# Designing a nanobody against RusA

The target is the crossover junction endodeoxyribonuclease RusA from an uncultured Caudovirales phage.

Target sequence: MTSKTLTLQVPFPPSVNTYWGFQGSHRFLTSKAKEFKTNCAAVFLSSRHRGFGTDRLQVRIELYMPDRRVRDVDNYAKSLLDALCQAGVFDDDGQIDELTLVRKELWKGGKTIVHIQPMTCQQSITQA

Starting nanobody, numbered sequentially like the target: EVQLVESGGGLVQAGGSLRLSCVASGIIDDFEVLAWYRQPPGNERDWVATIYESLTNYADSVKGRFTVSRDNAKNTLYLQMNSLEPEDTATYYCWDLLNDIWGQGTLVTVSS

Every structure and effect described here is a computed prediction, and none has been measured.

## Around the target's helix and Arg48

Trial 1. The binder's Glu53, in CDR2, forms a salt bridge with target Arg48. What does Glu53→Arg do?

Result: The mutation is predicted to be strongly deleterious, leaving no reliable binding pose. Attraction probably becomes repulsion between two positive side chains. The starting design remains the incumbent, the best design so far.

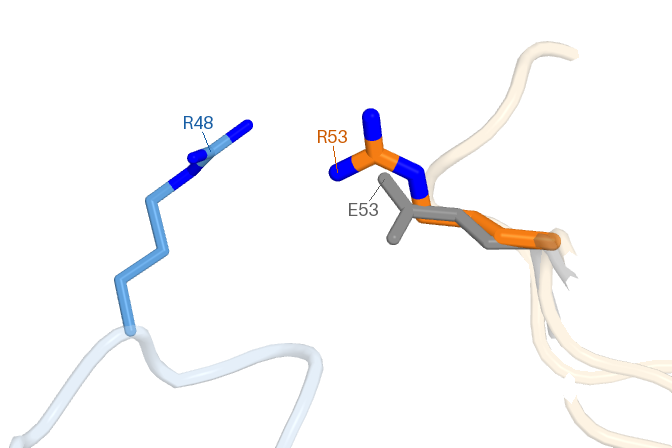
Glu53→Arg beside target Arg48, with the old side chain gray, the new one orange and the target blue. Only one of the repeated predictions is pictured each time, with dashes for its possible hydrogen bonds; the text follows the consensus of the predictions, so the two can differ.

Trial 2. The binder's Leu55 rests on target Ala41, Ala42 and Leu45, Asn57 hydrogen-bonds to target Thr38, and Asp100 to target Trp107. How do Leu55→Lys, Asn57→Arg and Asp100→Glu fare together?

Result: The set is predicted to be highly deleterious, with no dependable pose. Lysine may suit that nonpolar patch poorly, but the three effects cannot be separated.

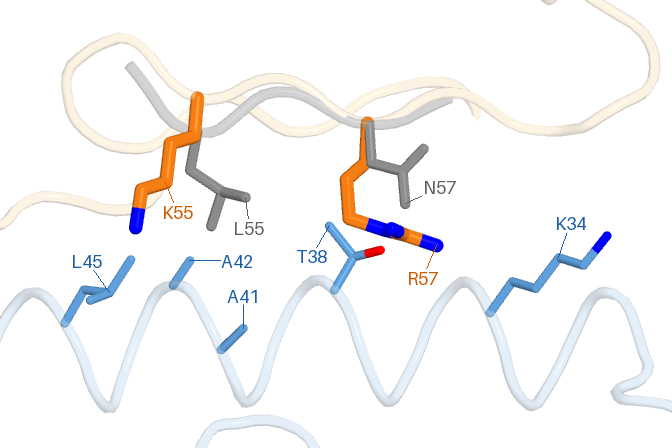
Asn57→Arg and Leu55→Lys, overlaid on the incumbent's pose, with target Lys34, Thr38, Ala41, Ala42 and Leu45.

Trial 3. The binder's Phe31 lies against target Arg48, Thr50 contacts target Thr38 and Asn39, and Tyr52 contacts target Leu45, Ser46 and Arg48. What follows from Phe31→Asp, Thr50→Trp and Tyr52→Thr?

Result: A large deleterious effect is predicted, and the pose becomes uncertain. Losing two aromatic rings could contribute, as could crowding by tryptophan.

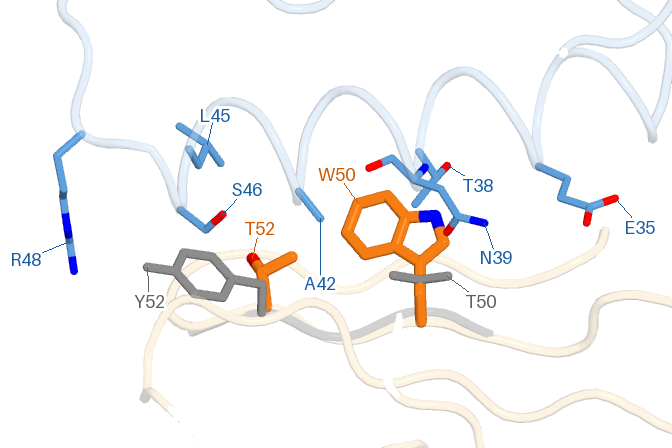
Thr50→Trp and Tyr52→Thr, overlaid on the incumbent's pose, with target Thr38, Asn39, Leu45, Ser46 and Arg48.

Trial 4. Val33, in the binder's CDR1, sits against target Ala42. What is the effect of Val33→Asp?

Result: Aspartate is predicted to be severely deleterious, and no convincing complex forms. Burying a carboxylate against alanine's methyl group probably strips away water without supplying a polar partner.

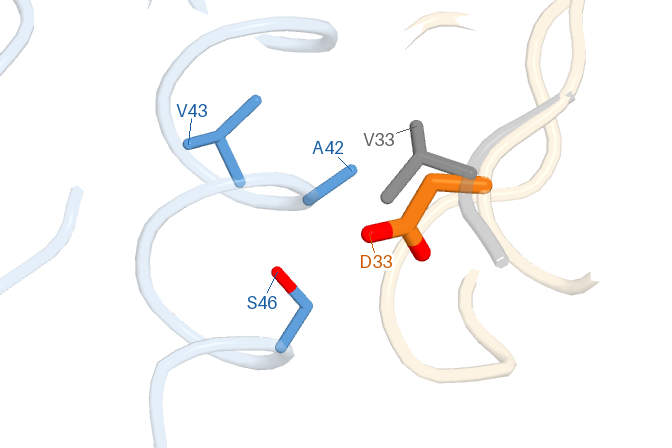
Val33→Asp, overlaid on the incumbent's pose, with target Ala42, Val43 and Ser46.

## The target's Thr38, Trp107 and Arg48

Trial 5. The binder's Asn57 and Asp100 hydrogen-bond to target Thr38 and Trp107 respectively, while Leu97 leans on target Asn39. What about Asn57→Arg, Leu97→Met and Asp100→Glu?

Result: Together they are predicted to be strongly deleterious, with no settled pose. Two mutations are shared with trial 2, so this says little about methionine.

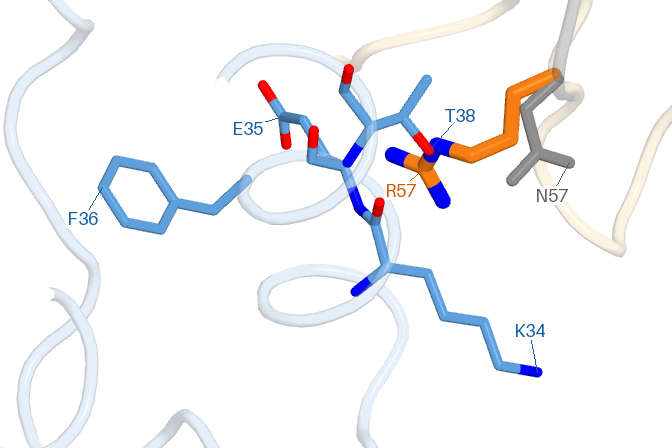
Asn57→Arg, overlaid on the incumbent's pose, with target Lys34, Glu35, Phe36 and Thr38.

Trial 6. Asp100, in the binder's CDR3, hydrogen-bonds to target Trp107. How does Asp100→Lys fare?

Result: The charge reversal is predicted to be highly deleterious, and the binder cannot be placed reliably. Lysine cannot accept that hydrogen bond and probably offers nothing in exchange near target Lys108.

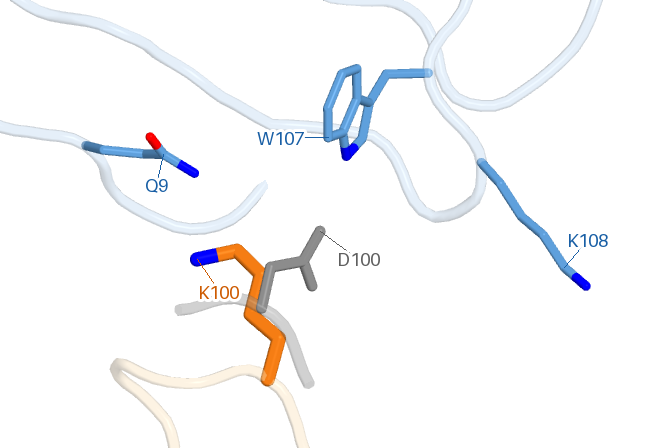
Asp100→Lys with target Gln9, Trp107 and Lys108.

Trial 7. The binder's Glu53 pairs with target Arg48. What happens with Glu53→Trp?

Result: The prediction is strongly deleterious, without a trustworthy pose. Tryptophan can stack on arginine, but apparently that does not replace the salt bridge. Together with trial 1, this suggests that the negative charge matters.

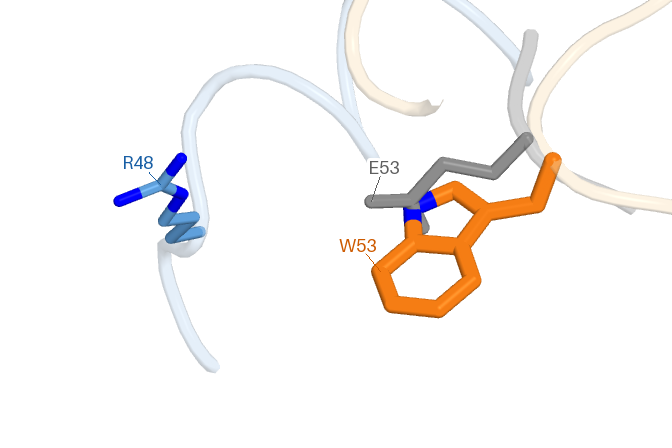
Glu53→Trp beside target Arg48.

## Packing along the target's helix

Trial 8. Leu97, in the binder's CDR3, lies against target Asn39. What does Leu97→Arg do?

Result: Arginine is predicted to be severely deleterious, leaving the complex unresolved. A long, charged side chain may fit badly where leucine packs compactly.

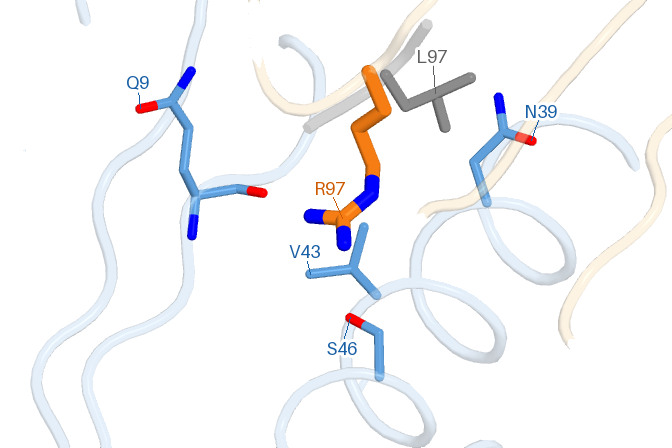
Leu97→Arg, overlaid on the incumbent's pose, with target Gln9, Asn39, Val43 and Ser46.

Trial 9. The binder's Phe31, Val33 and Leu98 touch target Arg48, Ala42 and Val43 respectively. How do Phe31→Gln, Val33→Asp and Leu98→Phe combine?

Result: The trio is predicted to be highly deleterious and yields no credible pose. Val33→Asp did this alone, so the other two cannot be judged.

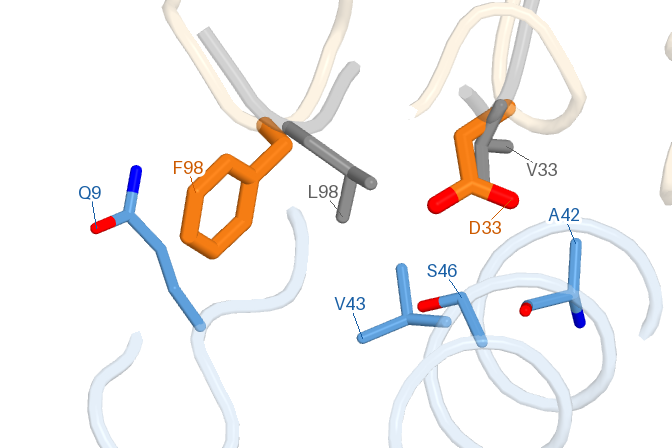
Leu98→Phe and Val33→Asp, overlaid on the incumbent's pose, with target Gln9, Ala42, Val43 and Ser46.

Trial 10. The binder's Leu97 meets target Asn39. What is the effect of Leu97→Thr?

Result: A strongly deleterious effect is predicted, with no clear docking position. Threonine could in principle hydrogen-bond to asparagine, but it probably lacks leucine's reach and nonpolar surface.

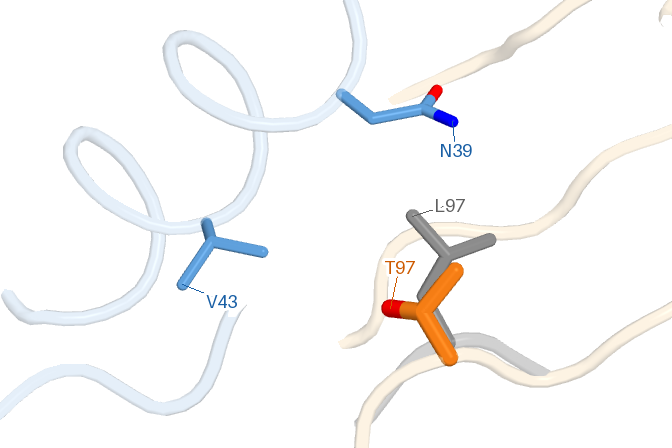
Leu97→Thr, overlaid on the incumbent's pose, with target Asn39 and Val43.

Trial 11. What about Leu97→Ala, at the same binder contact with target Asn39?

Result: This too is predicted to be severely deleterious, and the pose is unreliable. Alanine is nonpolar but small, so the three single mutations here suggest a need for both bulk and hydrophobicity.

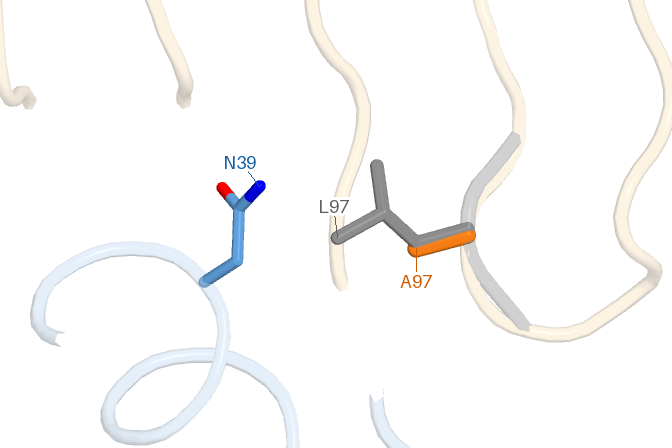
Leu97→Ala, overlaid on the incumbent's pose, with target Asn39.

Trial 12. The binder's Tyr52 contacts target Leu45, Ser46 and Arg48, Glu53 pairs with that arginine, and Leu98 touches target Val43. What follows from Tyr52→Ser, Glu53→Asp and Leu98→Tyr?

Result: The combination is predicted to be highly deleterious, with no firm pose. Serine gives up the ring and aspartate shortens the acid's reach, but no single mutation can be blamed.

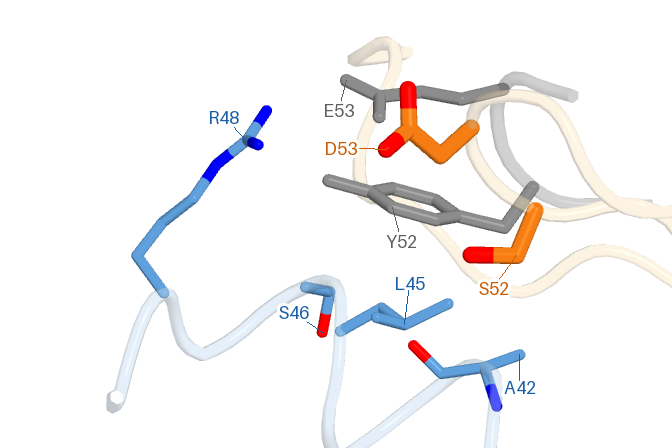
Tyr52→Ser and Glu53→Asp, overlaid on the incumbent's pose, with target Ala42, Leu45, Ser46 and Arg48.

## The binder's CDR3 and CDR2 loops

Trial 13. The binder's Asp100 hydrogen-bonds to target Trp107. How does Asp100→Glu fare alone?

Result: Although it keeps the charge, glutamate is predicted to be strongly deleterious and gives no reliable pose. Its extra methylene may misplace the carboxylate without adding useful packing. This mutation could account for trials 2 and 5 by itself.

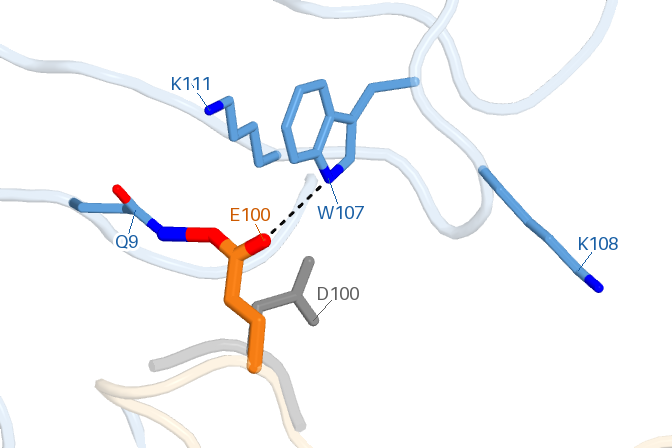
Asp100→Glu with target Gln9, Trp107, Lys108 and Lys111.

Trial 14. The binder's Phe31 touches target Arg48, Thr50 contacts target Thr38 and Asn39, and Asn57 hydrogen-bonds to target Thr38. What do Phe31→Leu, Thr50→Ser and Asn57→Arg do?

Result: A large deleterious effect is predicted, with the binder's placement uncertain. Arginine could be repelled by target Lys34 and Lys37, but it is never tested alone.

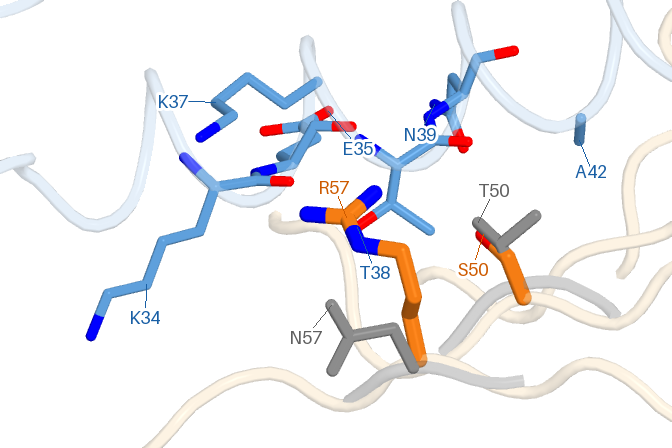
Asn57→Arg and Thr50→Ser, overlaid on the incumbent's pose, with target Lys34, Lys37, Thr38 and Asn39.

Trial 15. The binder's Asp100 still makes its hydrogen bond to target Trp107. What happens with Asp100→Tyr?

Result: Tyrosine is predicted to be beneficial, and this variant becomes the incumbent. Tyr100 gives up the Trp107 bond, packs against target Gln9 and Lys111, and hydrogen-bonds to the backbone of target Val10. A rigid ring with a polar tip probably anchors to these strands in a way that flexible, charged lysine and glutamate cannot. The gain comes even though binder Phe31 loses contact with target Arg48 and binder Asn57 loses its hydrogen bond to target Thr38.

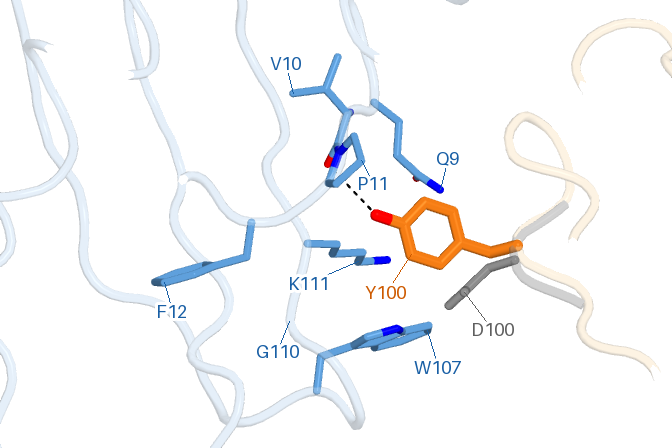
Asp100→Tyr with target Gln9, Val10, Pro11, Trp107 and Lys111.

Trial 16. In the incumbent, which carries Tyr100, binder Tyr52 rests on target Leu45 and Ser46, Leu55 only grazes target Leu45, and Asn99 has no lasting target contact. How do Tyr52→Phe, Leu55→Tyr and Asn99→Ser fare?

Result: The set is predicted to be beneficial and is carried forward. Phe52 keeps the same packing, Ser99 has no lasting contact either, and Tyr55 spreads across target Thr38, Ala41, Ala42 and Leu45. Elsewhere, binder Asn57 regains its hydrogen bond to target Thr38, the backbone of binder Tyr58 hydrogen-bonds to target Lys34, and binder Leu97 reaches target Val43. Broader coverage of the helix is a plausible reason, though no mutation is isolated.

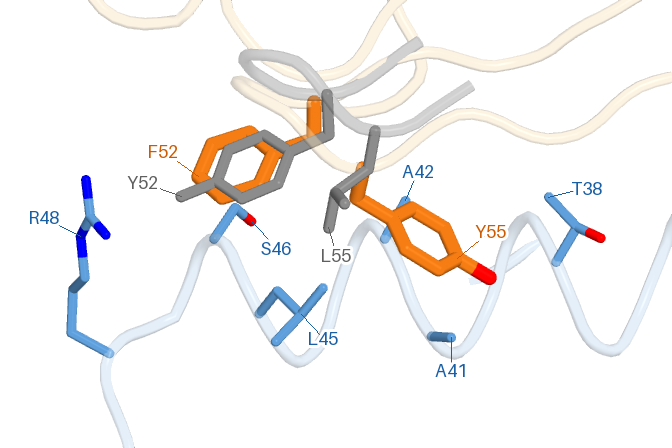
Tyr52→Phe and Leu55→Tyr with target Thr38, Ala41, Ala42, Leu45, Ser46 and Arg48.

## The whole interface

The best design carries Tyr52→Phe, Leu55→Tyr, Asn99→Ser and Asp100→Tyr. It is predicted to be a large improvement on the start, with a confidently modelled interface.

Final sequence: EVQLVESGGGLVQAGGSLRLSCVASGIIDDFEVLAWYRQPPGNERDWVATIFESYTNYADSVKGRFTVSRDNAKNTLYLQMNSLEPEDTATYYCWDLLSYIWGQGTLVTVSS

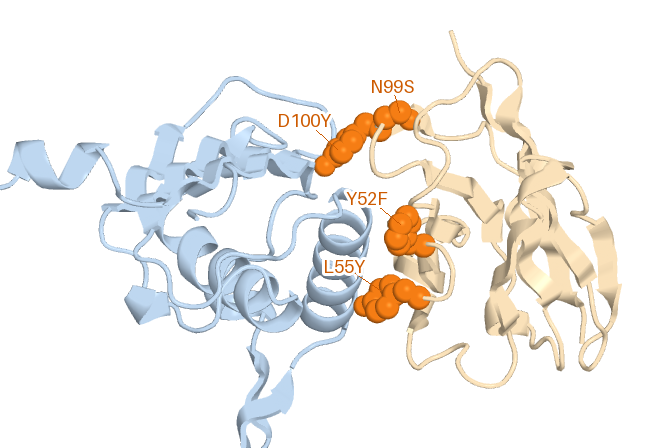
The final complex, with the target pale blue, the binder pale orange and the mutated side chains as orange spheres.

The predictions favor nonpolar cover for the target's helix: binder Val33 on Ala42, Leu97 on Asn39 and Val43, and Leu98 on Val43. Rings at binder positions 52 and 55 extend that cover over target Leu45, although their support comes from a combined trial. On the target's strands, the predictions favor binder Tyr100, which supplies both packing and a backbone hydrogen bond.

Among polar contacts, they favor keeping binder Glu53 opposite target Arg48. Binder Thr50 and Asn57 also hydrogen-bond to the helix but are never mutated alone. The framework contributes too, untested by mutation: binder Tyr37 bonds to target Glu35 and Asn39, Trp47 lies along the helix, and Asp60 pairs with target Lys34.

In the binder, the predictions argue against aspartate at 33, arginine or tryptophan at 53, small or charged side chains at 97, and lysine or glutamate at 100.